Target, the phosphocarrier protein HPr from Xylella fastidiosa: MLEHELIVTNKLGLHARATAKLVQTMSKFQSNTTLSTKGREVNAKSIMGVMLLAASQGTVIRVRIDGEDEHTAMQALSELFENRFNEDT

Starting design, a 65-residue minibinder: DKYSAEERKEFFRASKDLLKEFFGDDFDNFAEKYGEDSMEGEEGEIVFDVMQNASELVLEMLANQ

Folding the sequences together gives this model.
Amino acid sequence: MLEHELIVTNKLGLHARATAKLVQTMSKFQSNTTLSTKGREVNAKSIMGVMLLAASQGTVIRVRIDGEDEHTAMQALSELFENRFNEDT
Amino acid sequence: DKYSAEERKEFFRASKDLLKEFFGDDFDNFAEKYGEDSMEGEEGEIVFDVMQNASELVLEMLANQ
């Protein structure tokens, strides 16, 4: 089980398109991924769930990844945040 | 903010079948916790925003076909 904090840095935050990309990426892994902030905890493989986070720019997301491929899953998720979900700002 | 609880309920009813079609069990799990009655409560605004964003995503997916 891995635990890490990531910061939402893209201007629009975890809006519909960014959410879809996050879920699409994480759905490729066997590991269970949980995202939490502001008292909400959601499954990273649920589009409806991740939208409920309502994470804006600057929001700190606590990530928990537990599974066989947890290290590669964490690397992929970290890269998405670093690349601002491939969005032109 | 700009929508009454009844307007949010109408949107929920109008969009749920489409969202179920595209999101399947993901939508069903959401709808078990947040039905149209949630549109009246403290969570009504965020539930409505989620339904709007999900509908917008569906429209984008359809435009790519």
């Amino acid at each position: 089980m891995l635990e890490h904090e990531l910061i939402v840095t893209n201007k629009l935050g975890l809006h519909a398109r960014a959410t879809a990309k996050l879920v699409q990426t994480m759905s490729k892994f066997q590991s269970n991924t949980t995202l939490s902030t502001k008292g909400r905890e959601v499954n990273a493989k649920s589009i409806m769930g991740v939208m409920l986070l309502a994470a804006s720019q600057g929001t700190v997301i606590r990530v928990r990844i537990d599974g066989e491929d947890e290290h590669t899953a964490m690397q992929a998720l970290s890269e998405l945040f670093e690349n601002r979900f491939n969005e032109d700002t | 903010d700009k929508y009454s609880a009844e307007e949010r309920k109408e949107f929920f009813r109008a969009s749920k079948d489409l969202l179920k079609e595209f999101f399947g069990d993901d939508f069903d799990n959401f709808a078990e916790k947040y039905g149209e009655d949630s549109m009246e409560g403290e969570e009504g605004e965020i539930v409505f925003d989620v339904m709007q964003n999900a509908s917008e995503l569906v429209l984008e997916m359809l435009a790519n076909q």

The site on HPr is a mostly helical hydrophobic patch made of Ala16, Ala20, Ile47, Met48, Gly49, Met51 and Leu52, with Leu14 and Ala54 in adjoining loops. His15, Arg17, Arg40 and Ser46 supply its polar groups.

All structures and outcomes here are computed predictions, untested by experiment. Each mutant is made from, and compared with, the template, meaning the best design so far.

## Mutant 1

D26F+I46E+E60Y ranks far worse than the starting design, which remains the template. In that design, binder Asp26 hydrogen-bonds to target Ser46 and the backbone of Ile47 and Met48, binder Glu60 forms a salt bridge with target Arg17, and binder Ile46 only grazes HPr. The mutant cannot be placed reliably. Phenylalanine cannot make the aspartate's hydrogen bonds, a plausible cause, though the other swaps may contribute.

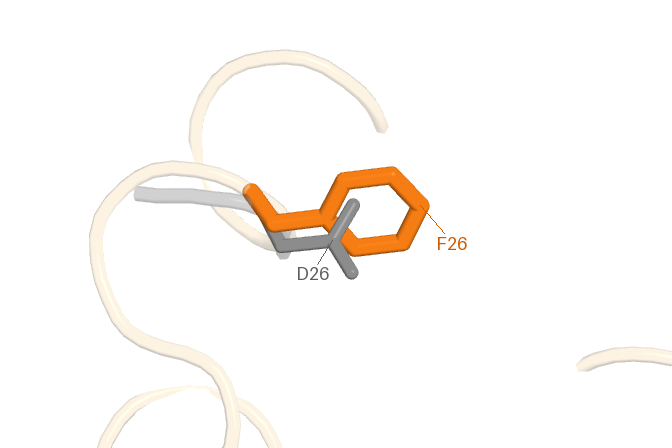
D26F, with the old binder laid onto the new pose and no target residue near enough to draw; close-ups show old side chains in gray, new ones in orange and target residues in blue. In every panel, a dashed line is a polar contact in that particular model; the text goes by what most predictions agree on, which may be fewer bonds.

## Mutant 2

V50A+N53M is predicted to bind better and becomes the template. Binder Ala50 rests against target Met51 and Leu52, as the valine did. Binder residue 53 keeps its contact with target Met51 and trades Ala16 for His15. Both new residues suit a helix, and the flexible methionine may fit this edge of the patch better, but the two swaps are not separated here.

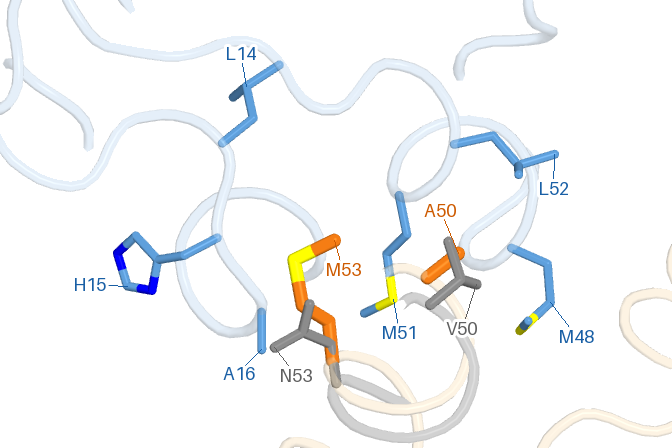
V50A+N53M beside target Leu14, His15, Ala16, Met48, Met51 and Leu52.

## Mutant 3

S55T ranks about the same, so the template stays. Neither side chain at binder position 55 has a lasting contact with HPr. Elsewhere, binder Glu43 gains a salt bridge to target Arg40 and binder Leu57 reaches target Ala16, while binder Met53 loses target His15. These shifts may offset one another.

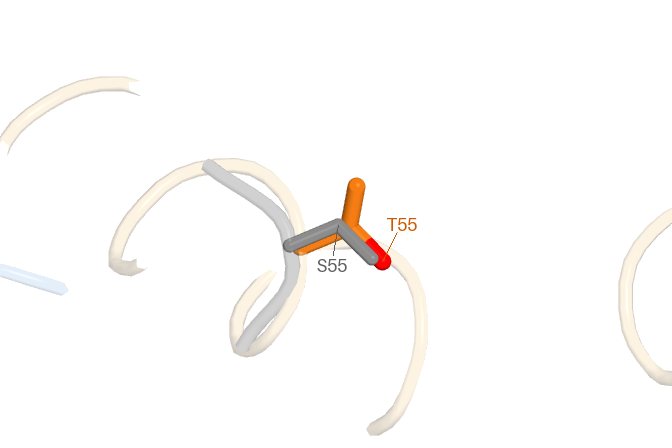
S55T, with no target residue close enough to draw.

## Mutant 4

The calculation favors K2P+D49S+S55T, and all three swaps are carried forward. None of these binder positions steadily touches HPr before or after, so contacts do not explain the gain. Since S55T alone is neutral, the loop proline or the removal of a charge from helix 4 is the likelier source.

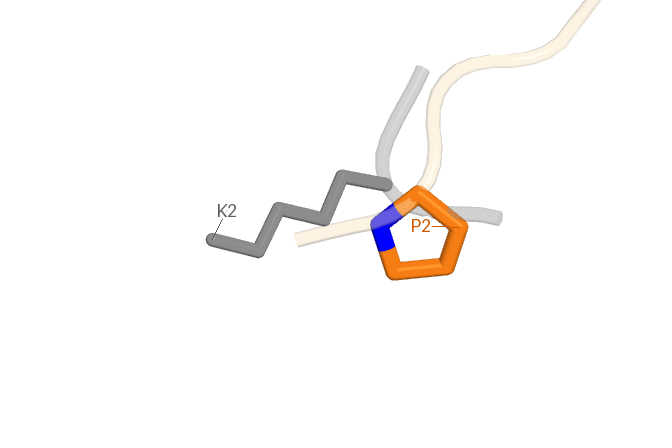
K2P, with no target residue in drawing range.

## Mutant 5

S38A+V47I is predicted to be tolerated, without benefit, and is not kept. Binder residue 38 stays out of contact, and binder Ile47 brushes target Leu52 as lightly as the valine does, so its extra carbon seems to add little. A salt bridge appears between binder Glu43 and target Arg40, and binder Glu60 leans on target Arg17, but binder Tyr34 comes off target Leu52.

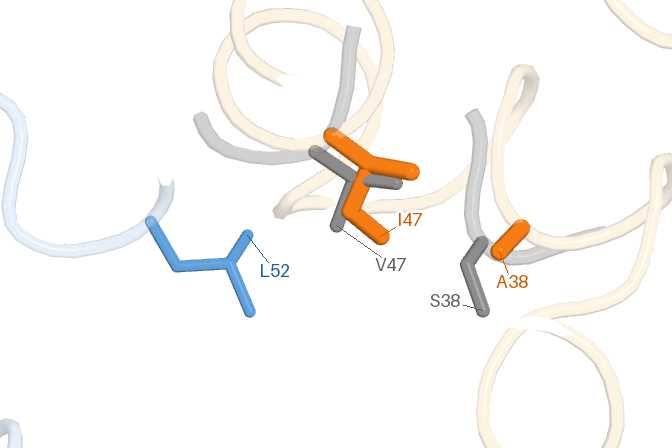
S38A+V47I, shown with target Leu52.

## Mutant 6

E10A ranks slightly better and joins the template. Binder position 10, in helix 1, has no consistent contact with HPr as either residue. Alanine's preference for helices may steady the binder's own fold.

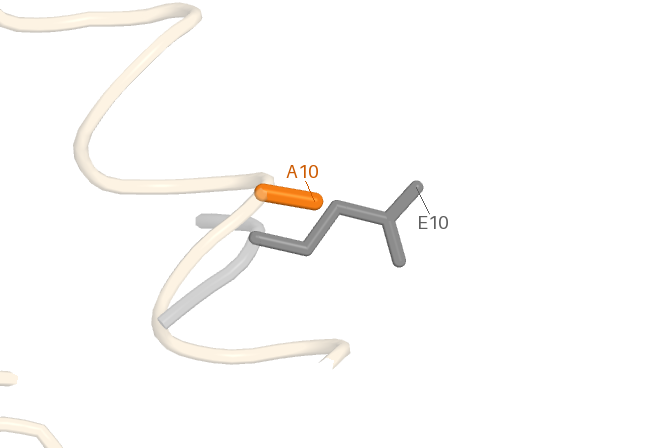
E10A, with no target residue near enough to appear.

## Mutant 7

Y34M+I46M is computed to be strongly unfavorable and is dropped. In the template, binder Tyr34 lies against target Leu52, and binder Ile46 by now sits against target Arg40 and Leu52. In the mutant, Met34 only skims those two target residues, Met46 holds Arg40 alone, and binder Leu57 loses target Ile47. Both swaps loosen the cover over target Leu52, suggesting that burying this leucine matters.

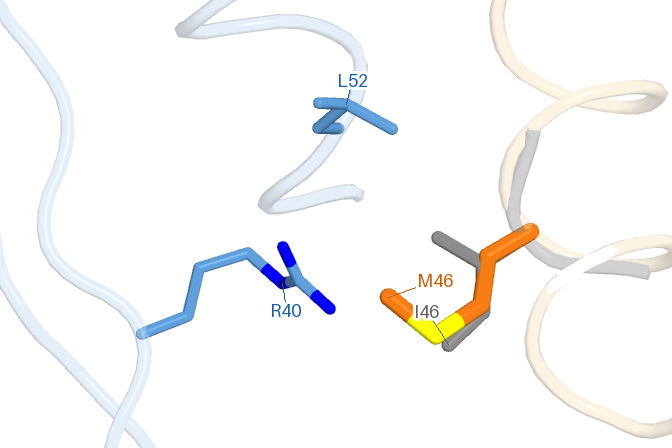
I46M next to target Arg40 and Leu52.

## Mutant 8

D26I+F30L+M53I is predicted to be very damaging, and the template stands. No dependable binding arrangement emerges. Isoleucine cannot replace the side-chain hydrogen bonds of binder Asp26, leucine offers less surface than binder Phe30 to target Met48 and Leu52, and a branched residue replaces the methionine that reaches target His15 and Met51. Any of these could contribute.

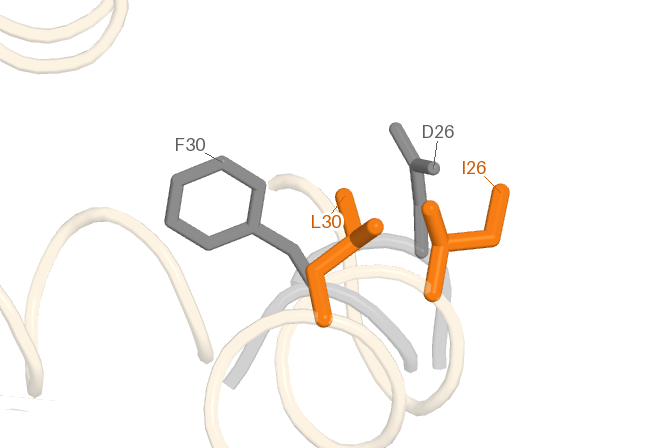
D26I+F30L, with the old binder overlaid on the new pose and no target residue close enough to draw.

## Mutant 9

L62K leaves the ranking essentially unchanged and is not adopted. Neither leucine nor lysine at this position near the binder's C-terminus engages HPr, which probably explains why a charge can replace a hydrophobic group.

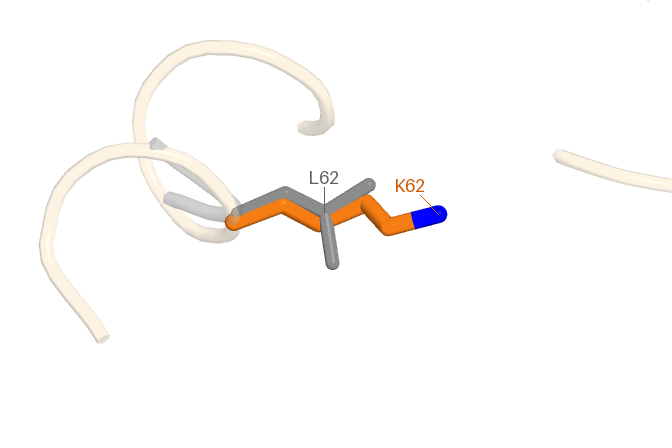
L62K, with no target residue within drawing distance.

## Mutant 10

F22M+F23L is computed to be neutral, and the template is retained. Binder residue 22 makes no steady contact either way. Binder Phe23 touches target Ile47, whereas Leu23 touches Met48, and binder Asp26 picks up packing against target Ile47, perhaps in compensation. The salt bridge from binder Glu60 to target Arg17 disappears at no evident net cost.

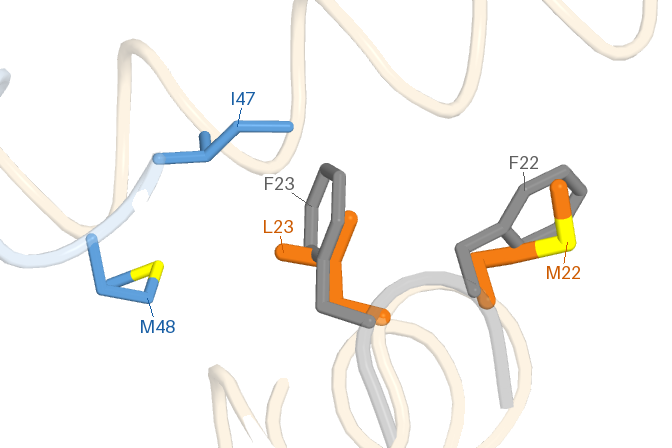
F22M+F23L with target Ile47 and Met48.

## Mutant 11

D26Y+I46E+E56T is heavily disfavored by the calculation and is discarded. Its position on HPr is too uncertain to assign contacts. Tyrosine is probably too bulky to reproduce the hydrogen bonds of binder Asp26, and Glu46 puts a charge where binder Ile46 meets target Leu52 as well as Arg40. Binder Glu56 has no stable contact to lose, so suspicion falls on the first two swaps.

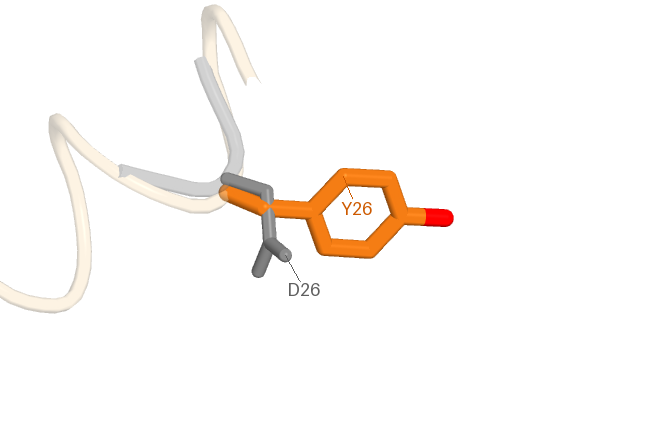
D26Y, with the old binder superposed on the new pose and no target residue in drawing range.

## Mutant 12

F12Y+F22M is predicted to be slightly advantageous and gives the next template. Both positions lie in binder helix 1 and lack lasting contacts with HPr before and after, so the interface offers no explanation. F22M also appears in the neutral mutant 10, but neither swap is tested alone.

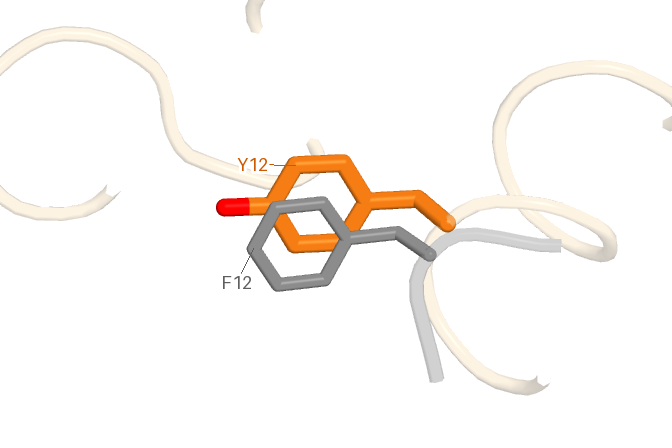
F12Y, with no target residue close enough to show.

## Mutant 13

D26F+M53K ranks far worse and is set aside. The complex cannot be modelled with confidence. The binder again loses the carboxylate that bonds to target Ser46 and the neighboring backbone, while Lys53 brings a charge to a position that lies against target His15 and Met51. Every mutant lacking Asp26 fares this way, which points to that residue, although each carries other swaps.

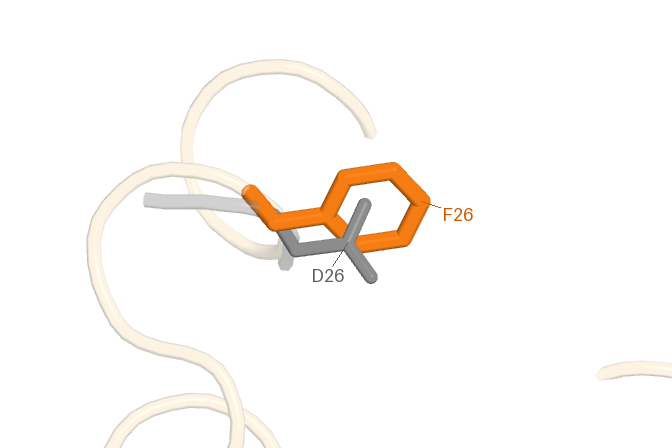
D26F, with the old binder laid over the new pose and no target residue near enough to show.

## Mutant 14

D1S+E32K+V58A is computed to be favorable and takes over as the template. Old and new residues alike make no sustained contact with HPr. The swaps make the binder less negative and put a good helix former in helix 4, but the contacts cannot say whether either effect is responsible.

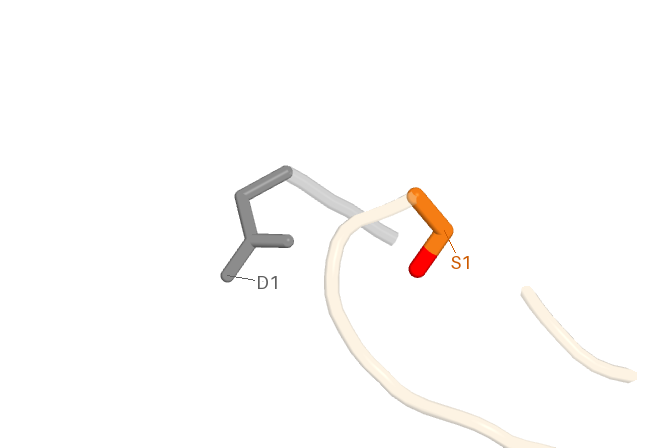
D1S, with the old binder overlaid on the new pose and no target residue within drawing distance.

## Mutant 15

With Y3P+K20S the ranking holds level, and the template is unchanged. Both binder positions stay off the interface. Binder Asp26 shifts its packing from target Met48 to Ile47, and binder Phe23 loses target Ile47. The aspartate's hydrogen bonds persist, suggesting that the packing around them has some freedom.

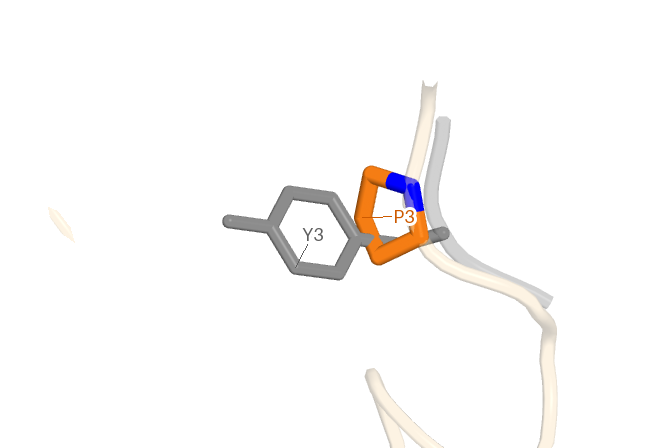
Y3P, with no target residue near enough to draw.

## Mutant 16

M53N+E60D is predicted to bind about as well as the template and is not carried forward. Binder Asn53 keeps target Met51 but loses His15, and the shorter Asp60 no longer pairs with target Arg17. Binder Tyr34 and Glu43 lose their polar links to target Arg40, and binder Ala54 leaves target Met51. In possible compensation, binder Glu56 hydrogen-bonds to target His15, while binder Ile46 and Asp26 settle against target Arg40 and Ile47, respectively. Neither Met53 nor the Arg17 salt bridge appears essential.

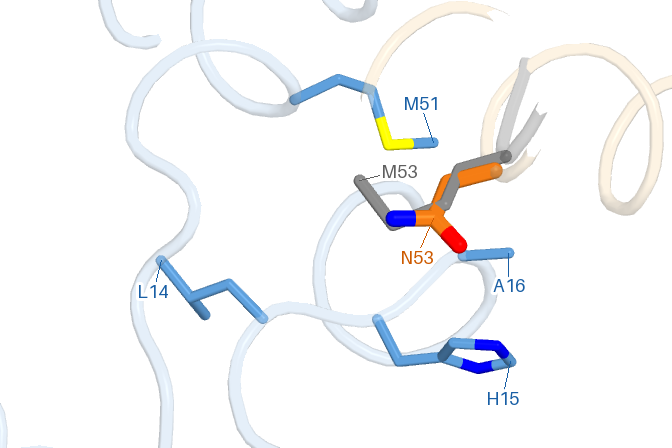
M53N among target Leu14, His15, Ala16 and Met51.

## Mutant 17

The calculation strongly disfavors F23L+M53V, so the template is kept. The swaps replace binder side chains that touch target Ile47, His15 and Met51, and no reliable pose results. Because F23L is tolerated in mutant 10, Val53 is the likelier cause. Valine branches at its beta carbon, unlike methionine or asparagine, and may fit poorly in the helix beside target Met51.

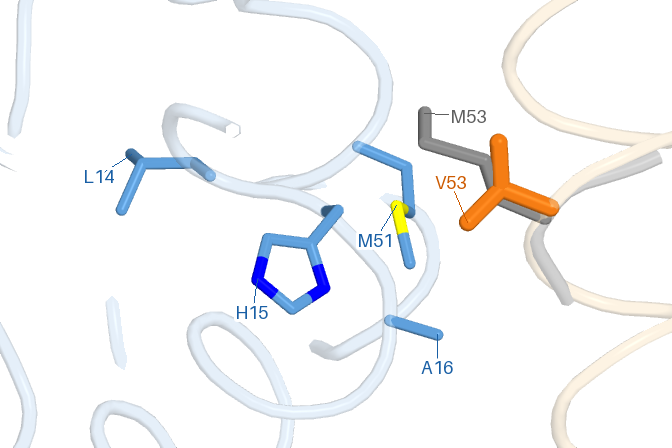
M53V with target Leu14, His15, Ala16 and Met51.

## Mutant 18

M22F+A50V+M53N, which restores three starting residues, ranks worse and is not kept. Binder Phe22 makes no steady contact, Val50 still meets target Met51 and Leu52, and Asn53 retains only target Met51. Binder Ala54 loses target Met51, binder Leu57 trades target Ala20 and Ile47 for Ala16, and binder Ile46 gains target Arg40. As Asn53 is tolerated in mutant 16, the larger Val50 may be nudging helix 4 off the patch, though no mutant isolates it.

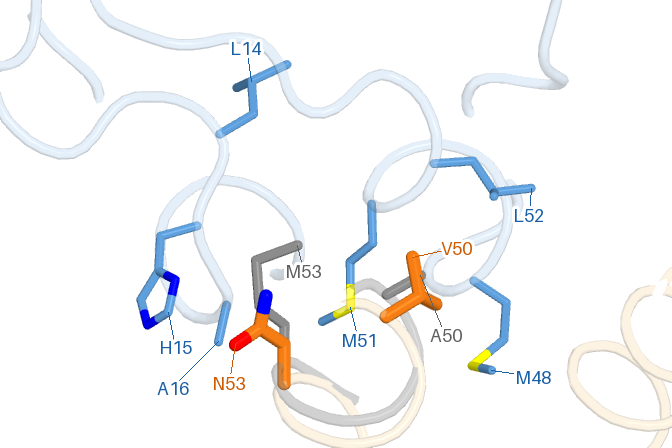
A50V+M53N beside target Leu14, His15, Ala16, Met48, Met51 and Leu52.

## The resulting design

The best design overall is mutant 14: SPYSAEERKAFYRASKDLLKEMFGDDFDNFAKKYGEDSMEGEEGEIVFSAMQMATELALEMLANQ

It carries D1S+K2P+E10A+F12Y+F22M+E32K+D49S+V50A+N53M+S55T+V58A, ranks far better than the start and has a confidently predicted interface. Of the swapped positions, only 50 and 53 steadily contact HPr.

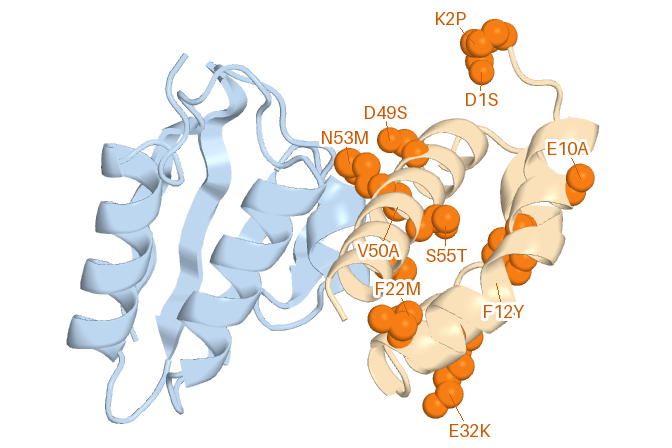
The whole final complex, with HPr in pale blue, the binder in pale orange and side chains that differ from the start as orange spheres.

## What HPr wants from a binder

The predictions favor a small hydrogen-bond acceptor beside a broad hydrophobic face. Binder Asp26 fills the first role, bonding to target Ser46 and the backbone of Ile47 and Met48. The binder's aromatic Phe23, Phe27, Phe30 and Tyr34, together with Ile46, cover target Ile47, Met48 and Leu52, and leucine can be tolerated at position 23.

Along binder helix 4, the favored pattern is small alanines at 50 and 54, an unbranched methionine at 53 against target His15 and Met51 (with asparagine tolerated), and Leu57 over target Ala20, Ile47 and Met51. Salt bridges from binder Glu43 and Glu60 to target Arg40 and Arg17 appear optional.

The changes to avoid, all inferred from combined swaps, are hydrophobic or aromatic replacements for binder Asp26, beta-branched residues and possibly lysine at 53, extra bulk at 50, and swaps at 34 and 46 that uncover target Leu52.